# Shaping a minibinder against a HIT domain-containing protein

The target, a HIT domain-containing protein: MSFELHPQLAKDTTVLGHFPLCVALLHKDNTVPWVILVPQRNNLKELHHLPMHEQQQFLLESQAVSQALEATFQPDKLNLGALGNMVPQLHIHHIARFQTDAAWPGPIWGNTQGIFRDDEEQQQLHTRISNVLSLSSLFSKAK

The starting design, a 74-residue minibinder: DERLERLLRFLIRRFGEENEEHRAALESERFRRILRILLDMFERSDTVSPEEFIEVLIDAAAGFLERAARRRRR

Structure prediction before any mutation:
Amino acid sequence: MSFELHPQLAKDTTVLGHFPLCVALLHKDNTVPWVILVPQRNNLKELHHLPMHEQQQFLLESQAVSQALEATFQPDKLNLGALGNMVPQLHIHHIARFQTDAAWPGPIWGNTQGIFRDDEEQQQLHTRISNVLSLSSLFSKAK
Amino acid sequence: DERLERLLRFLIRRFGEENEEHRAALESERFRRILRILLDMFERSDTVSPEEFIEVLIDAAAGFLERAARRRRR
Repeated sequence: MSFELHPQLAKDTTVLGHFPLCVALLHKDNTVPWVILVPQRNNLKELHHLPMHEQQQFLLESQAVSQALEATFQPDKLNLGALGNMVPQLHIHHIARFQTDAAWPGPIWGNTQGIFRDDEEQQQLHTRISNVLSLSSLFSKAK
Repeated sequence: DERLERLLRFLIRRFGEENEEHRAALESERFRRILRILLDMFERSDTVSPEEFIEVLIDAAAGFLERAARRRRR
């Protein structure tokens, strides 16, 4: 069966590219740089339901995303989380946070204006992040 | 780390030769950390040419300098 990304995730993001396990998505919310990793496995709701070697693969991919966010944006902190109450397809947020960002010090969820970047701004950010991610041999840029 | 120091000198020549604020920013511990991250990613890569890596470094330094300038205005 082919993997299908949940419609809400697809609507809210642009596709940065693919790792062996995950597709990497850039969220459109203009508040902060926000990358989502989605393991390309159907019917997956929890990380610990993956075989151990795939959980380890996720950590390698998560590390690459975290490194790219740190190098690109120099955030004050990274927030990492998986909530899933509204969108149960497992997706893991990697969010660059700044003491000046609109949601600080709270979590990003429920604390943004929900305003998306326009296509040009989204593409510029997309290119910046994907260029750094491409330093990882695990990552393949989206077309 | 001699490779990191060579890359840092390259970036300082490009951005900081006649700009003391740029030179100071690129010599900071913050920027050294960023350069270490990028170098570590590149060393594990077998698909990125040295030329592509240099372009990533140049873009990273430019972005860092822009952000550092904004921080100083506070």

The site centers on two helical stretches of the target, one including Gln63, Gln67, Glu70 and Ala71, the other running from Asn131 to Leu135. Target Ala71, Val132 and Leu135 offer nonpolar surface, while loop residues such as Gln74, Phe98 and Ser137 lie around it. The binder meets this site with helix 3 (Ile34, Ile37, Leu38, Met41), helix 4 (Phe53, Val56, Phe64, Arg67) and Val48 in the connecting loop.

All structures and binding changes described here are computed predictions, not experimental observations. Each variant is built from and compared with the baseline, the best design up to that point.

## The edges of the site

Variant 1 combines R44A and D46G, and predicted affinity is essentially unchanged. Binder Arg44, in helix 3, grazes target Gln63, Gln67 and Ser137, and alanine keeps only the faint contact with Ser137. In the binder's loop, Asp46 also brushes that serine, whereas glycine has no lasting partner. These light contacts appear to contribute little, and neither mutation is kept.

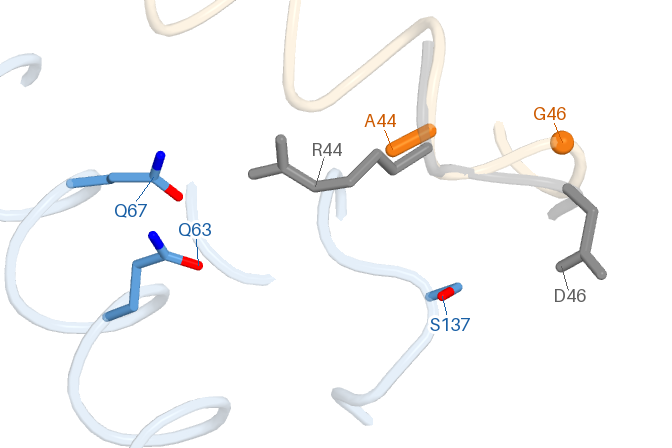
R44A and D46G near target Gln63, Gln67 and Ser137, with old side chains in gray, new ones in orange and target residues in blue. These views use one predicted model apiece and draw its polar contacts as dashes; the text goes by what most predictions agree on, which may be fewer bonds.

Variant 2, with E52K and R67K in helix 4, outperforms the baseline in silico. Binder Arg67 rests against target Phe98, while Lys67 instead donates a hydrogen bond to the backbone of target Phe73. Binder Val56 also gains contact with target Val132. These gains may outweigh a possible repulsion, since binder Lys52, replacing an unengaged glutamate, lies near target Lys141. The two mutations cannot be credited separately, and both enter the baseline.

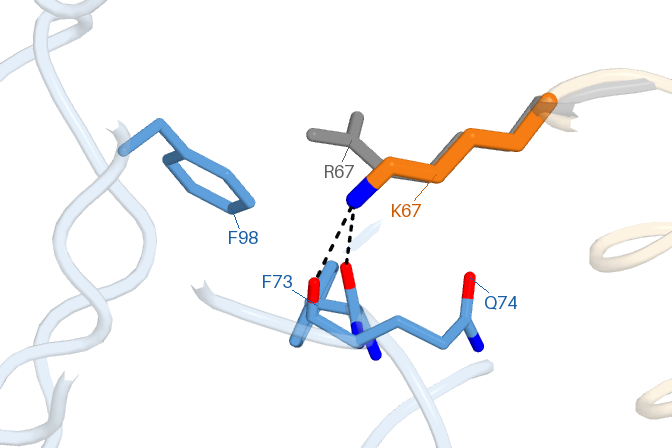
R67K with target Phe73, Gln74 and Phe98.

## Around target Val132 and Leu135

In variant 3, R33E and F53W decrease predicted affinity. Binder position 33, in helix 3, makes no persistent target contact with either charge, and Trp53 meets target Leu135 as phenylalanine does. New hydrogen bonds link binder Asp40 to target Gln67 and binder Ser45 to the backbone of target Leu135, but binder Val56 loses target Val132. The larger ring may disturb nearby packing. The baseline stands.

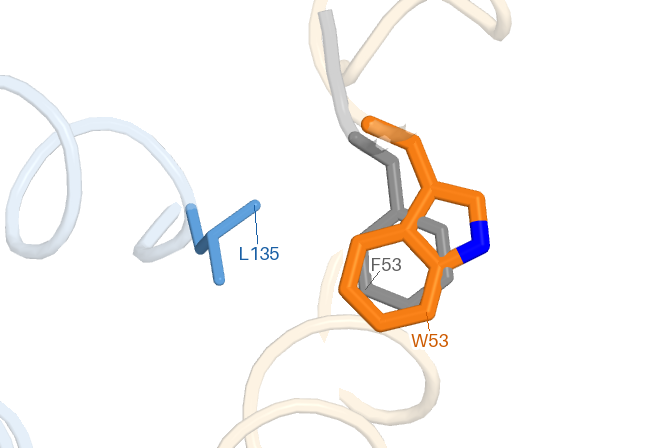
F53W beside target Leu135.

Variant 4 carries V48S and V56Y and underperforms by a wide margin in silico. Both binder valines lie against target Leu135, and Val56 also reaches target Val132. The variant cannot be placed reliably on the target, so its contacts are unknown. Plausibly, serine removes useful nonpolar surface while tyrosine crowds a snug space. Both are discarded.

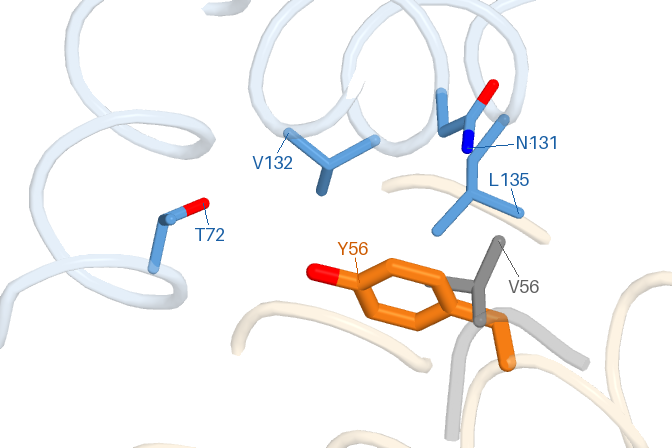
V56Y among target Thr72, Asn131, Val132 and Leu135.

With M41R and F42I in helix 3, variant 5 shows a large decrease in predicted affinity. Binder Met41 spans target Gln67, Val132 and Leu135, and binder Phe42 just skims that leucine. No dependable bound arrangement emerges for the variant, which is rejected. Burying arginine's charge against nonpolar residues is a likely cost, although the isoleucine may contribute.

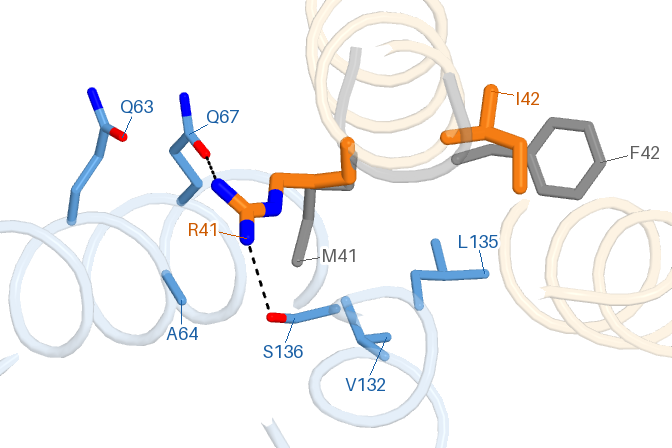
M41R and F42I with target residues including Gln67, Val132 and Leu135.

Variant 6 pairs I34L with V56M, and predicted affinity falls sharply. In the baseline, binder Ile34 contacts target Ala71 and Gln74, and binder Val56 contacts target Val132 and Leu135. Both replacements are hydrophobic, yet the binder's placement becomes uncertain. This suggests that shape or length matters at one or both positions. Neither mutation is retained.

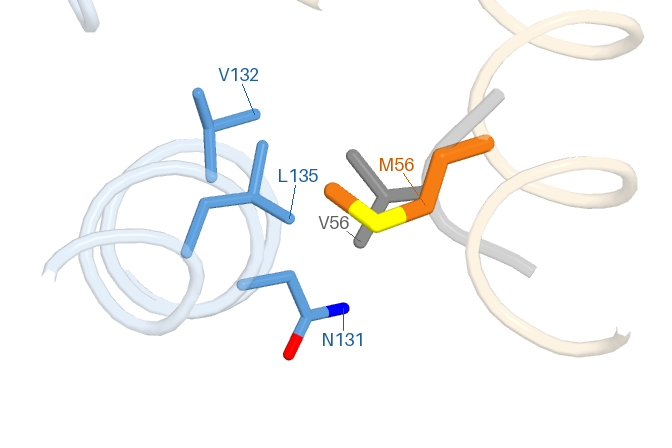
V56M with target Asn131, Val132 and Leu135.

The single mutation F53L, variant 7, increases predicted affinity. Leucine contacts target Leu135 from helix 4 just as phenylalanine does, so the contacts alone do not explain the gain. A smaller aliphatic side chain may fit more comfortably there. F53L joins E52K and R67K in the baseline.

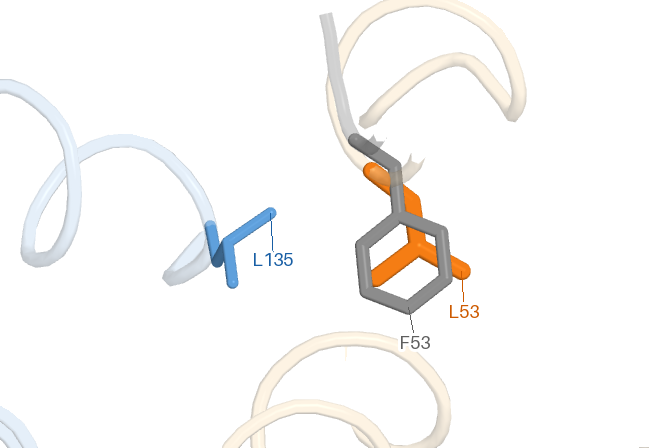
F53L beside target Leu135.

Variant 8 introduces L38W and F42M into helix 3 and greatly underperforms in silico. Binder Leu38 bridges target Ala71 and Leu135, while binder Phe42 lies at the margin of the latter. The modelled complex is too uncertain to assign new contacts, but tryptophan may be too bulky to sit between the two target helices. The pair is dropped.

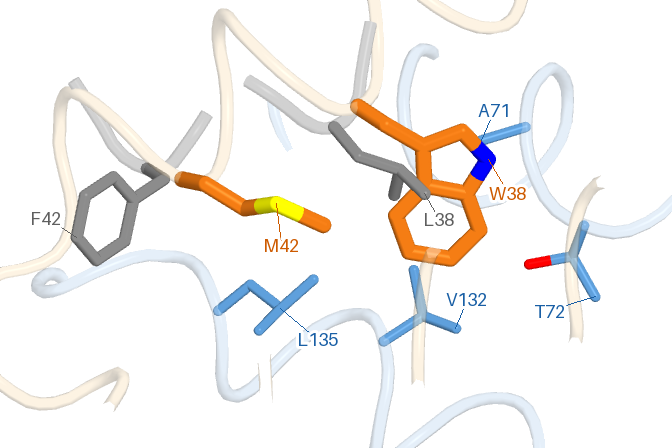
L38W and F42M with target Ala71, Thr72, Val132 and Leu135.

For variant 9, V48L alone, predicted affinity decreases. Either side chain reaches target Leu135 from the binder's loop, so no lost contact accounts for the result. Compact, β-branched valine may suit the space or the loop's conformation better. Binder Val48 stays.

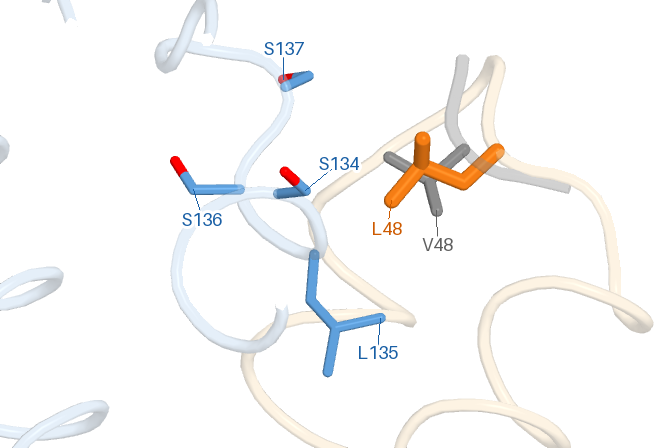
V48L with target Ser134, Leu135, Ser136 and Ser137.

## From target Gln63 to Gln74

Variant 10, carrying I37Y and K67Q, shows a steep decrease in predicted affinity. Binder Tyr37 keeps isoleucine's contacts with target Gln67 and Glu70 and hydrogen-bonds to the latter, but loses target Ala71. Binder Gln67 gives up lysine's bond to the target Phe73 backbone and rests against target Gln74 and Phe98.

Elsewhere, binder Arg30 and Arg71 bond to the target backbone at Pro75 and Gln74, respectively, and binder Lys52 meets target Asn131. However, binder Ile34, Met41 and Arg44 lose target Gln74, Val132 and Gln63, respectively. The new hydrogen bonds apparently do not repay this rearrangement, and the baseline holds.

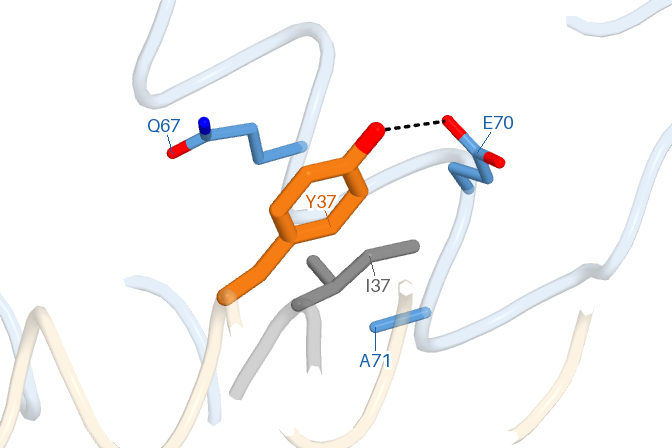
I37Y with target Gln67, Glu70 and Ala71.

Variant 11 combines I34A with the reversion L53F and performs about like the baseline in silico. Binder Ala34 keeps target Ala71 but not Gln74, and binder position 53 still meets target Leu135. Binder Arg30, Leu38 and Thr47 gain target Gln74, Val132 and Ser137, respectively, while binder Arg44 loses its hydrogen bond to target Gln63. The added contacts may offset the expected cost of restoring phenylalanine. Neither mutation is adopted.

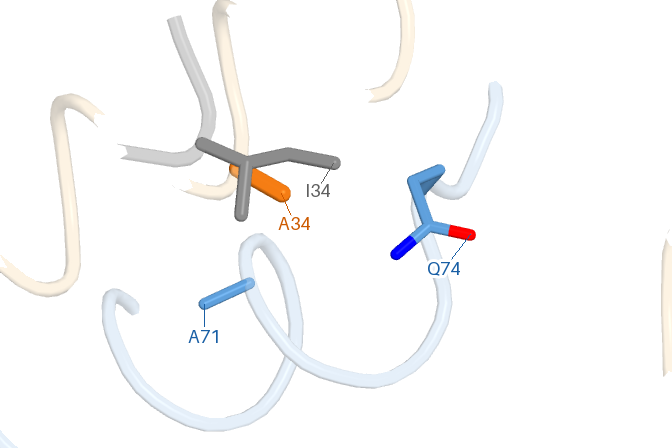
I34A beside target Ala71 and Gln74.

In variant 12, M41R and K67Q strongly decrease predicted affinity. They replace the methionine spanning target Gln67, Val132 and Leu135 and the lysine bonded to the target Phe73 backbone, leaving no trustworthy binding geometry. Each mutation has already appeared in a pair with a large predicted loss, so either or both could be responsible. The variant is set aside.

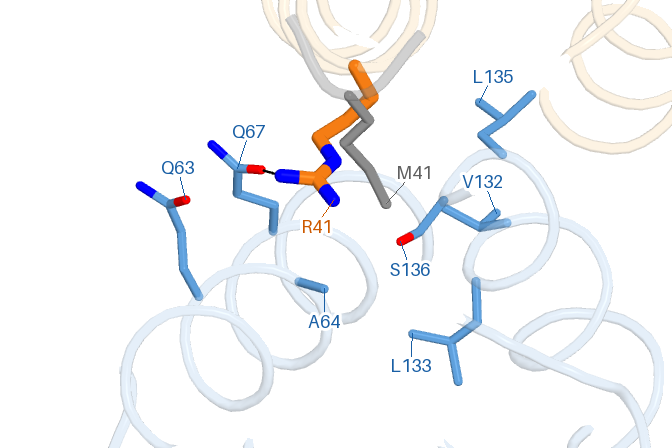
M41R with target residues including Gln63, Gln67, Val132 and Leu135.

Variant 13, D40E in helix 3, leaves predicted affinity about level. Binder Asp40 hydrogen-bonds to target Gln67, which the longer glutamate only brushes, and the bond from binder Arg44 to target Gln63 also disappears. Such bonds may be worth little because water competes for the same polar groups. Aspartate is retained.

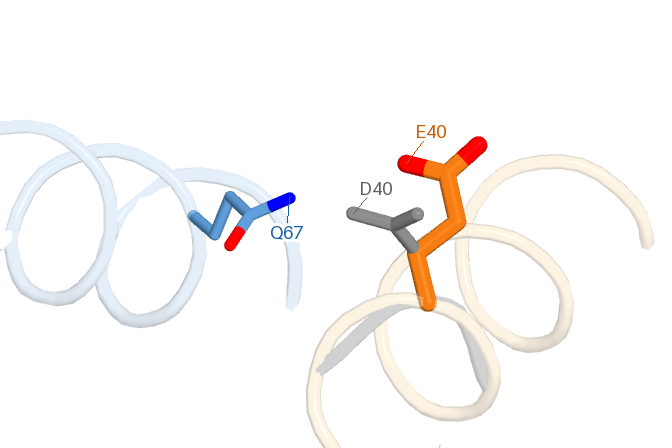
D40E beside target Gln67.

With L53W and K67N, variant 14 underperforms heavily in silico. Binder Asn67 preserves the bond to the target Phe73 backbone and adds one to target Gln74. Binder Trp53 still contacts target Leu135, but binder Val56 loses target Val132, as in variant 3. That recurrence suggests tryptophan disrupts neighboring packing, although a cost from asparagine cannot be excluded. Neither is kept.

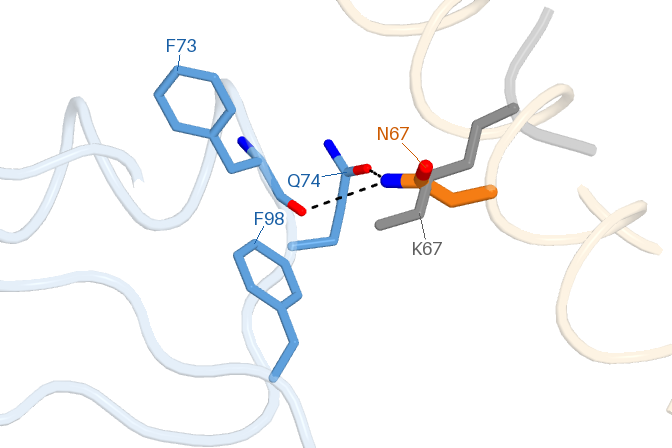
K67N with target Phe73, Gln74 and Phe98.

## The nonpolar patch and its surroundings

Variant 15 brings together F42Y and A60V, and predicted affinity increases. Binder Tyr42, like phenylalanine, only skims target Leu135. In helix 4, binder Ala60 has no regular target partner, whereas valine just reaches target Ala71 and Val132. Valine may fill a small gap, or either mutation may steady the binder's helices; such faint contacts do not settle the cause. Both join the baseline.

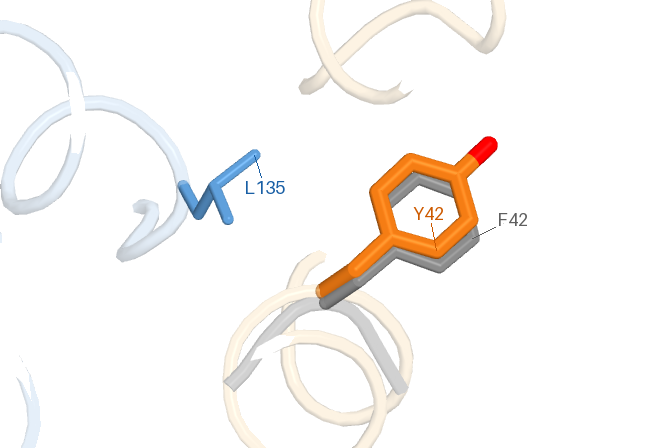
F42Y beside target Leu135.

Variant 16, with I34A and I58T, roughly matches this new baseline in silico. Binder Ala34 again holds target Ala71 and releases Gln74, while binder position 58, in helix 4, has no stable target contact before or after. Binder Arg30 picks up target Gln74 and binder Ile37 gains target Ala71, suggesting that neighbors can cover for the shortened side chain. The baseline is unchanged.

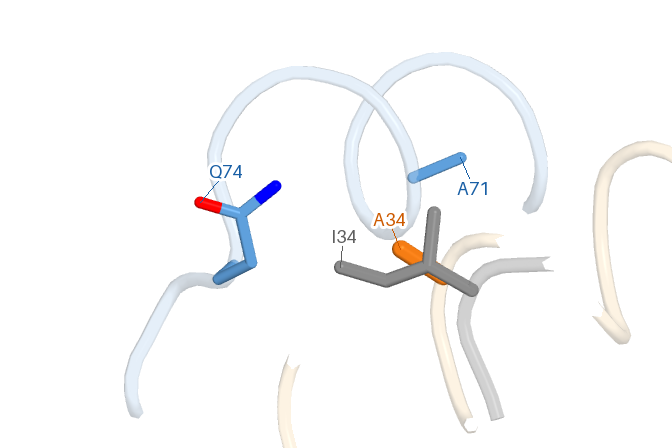
I34A with target Ala71 and Gln74.

M41L and V48L, in variant 17, produce a large decrease in predicted affinity. Binder Leu41 touches target Ala64 and Gln67 but lacks methionine's reach to target Val132 and Leu135. Binder Leu48 remains against target Leu135. V48L alone costs less on an earlier baseline, so the shorter side chain at position 41 probably adds to the loss. Both are rejected.

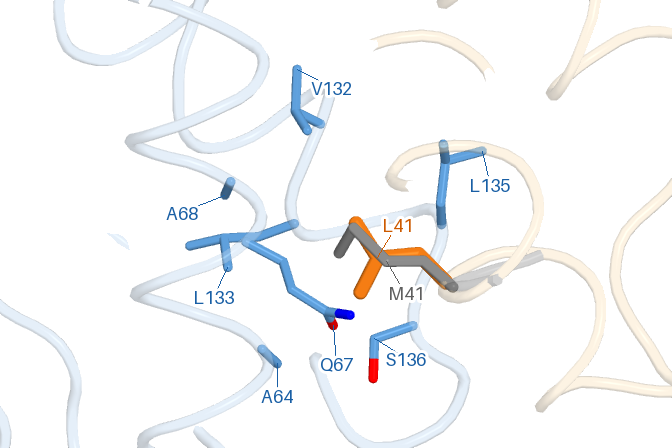
M41L among target residues including Ala64, Gln67, Val132 and Leu135.

Variant 18 alters the same positions with M41F and V48I and also falls far below the baseline in silico. Binder Phe41 contacts target Ala64, Leu135 and Ser136, leaving Gln67 and Val132, while binder Ile48 keeps target Leu135. Binder Leu38, Arg44 and Leu53 lose target Ala71, Gln63 and Leu135, respectively. A rigid ring may displace neighbors that flexible methionine accommodates, though its effect is not isolated. The pair is not carried forward.

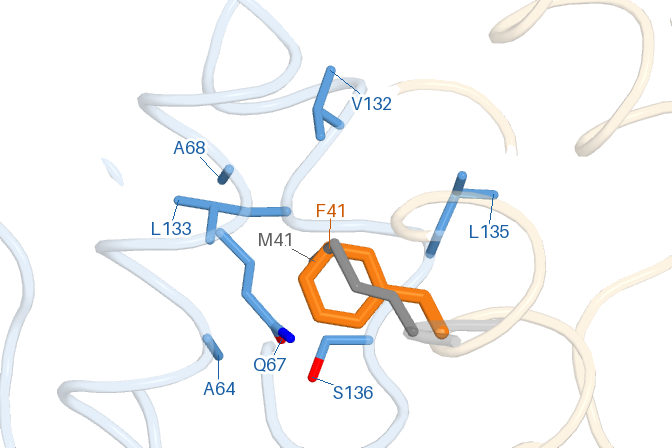
M41F among target residues including Ala64, Gln67, Val132, Leu135 and Ser136.

In variant 19, D46T and F64P decrease predicted affinity greatly. Binder Thr46 grazes target Ser137 as aspartate does, but binder Pro64 loses phenylalanine's contact with target Gln74. Although binder Arg30 now meets that glutamine, binder Lys67 loses its bond to the target Phe73 backbone. Proline lacks a backbone NH and probably distorts helix 4, making it the likelier cause. The baseline stands.

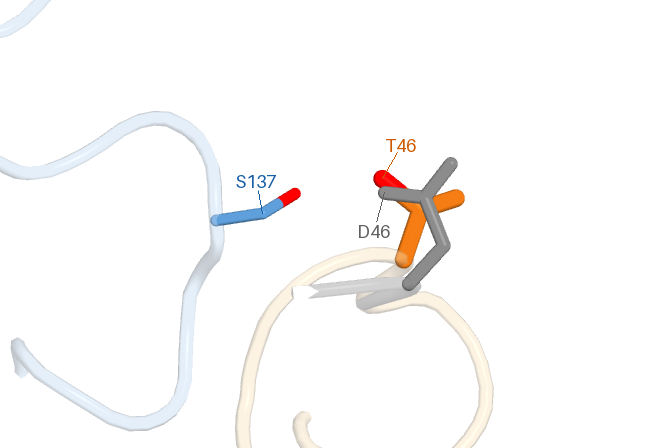
D46T beside target Ser137.

## The assembled interface

The best design overall is variant 15, which carries F42Y, E52K, F53L, A60V and R67K. It far outperforms the starting design in silico, and its interface is modelled with confidence.

Its sequence: DERLERLLRFLIRRFGEENEEHRAALESERFRRILRILLDMYERSDTVSPEKLIEVLIDVAAGFLEKAARRRRR

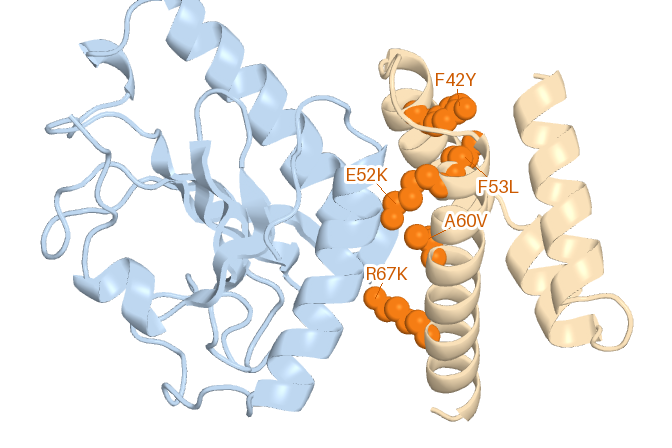
The final complex, with the target in pale blue, the binder in pale orange and side chains that differ from the start as orange spheres.

The predictions favor closely fitted nonpolar side chains over target Ala71, Val132 and Leu135. Binder Leu38, Met41, Val48, Leu53 and Val56 all converge on target Leu135. Single mutations support valine over leucine at binder position 48 and leucine over phenylalanine at 53. Paired mutations suggest, less firmly, keeping leucine at 38, long and flexible methionine at 41 and compact valine at 56. Beside this core, binder Tyr42 and Val60 are favored together.

Toward the edges, the favored binder keeps Ile37 against target Gln67 and Glu70, and Phe64 against target Gln74. Its Lys67, adopted along with Lys52, hydrogen-bonds to the backbone of target Phe73 and Gln74. Binder positions 34, 40, 44 and 46 appear more forgiving, accepting alanine, glutamate, alanine and glycine, respectively, in the variants tried.

The predictions argue against charged or polar replacements in the core, large aromatic rings at binder positions 38, 41, 53 and 56, and proline in helix 4. Above all, they favor preserving the nonpolar fit around target Val132 and Leu135 over adding hydrogen bonds at its expense.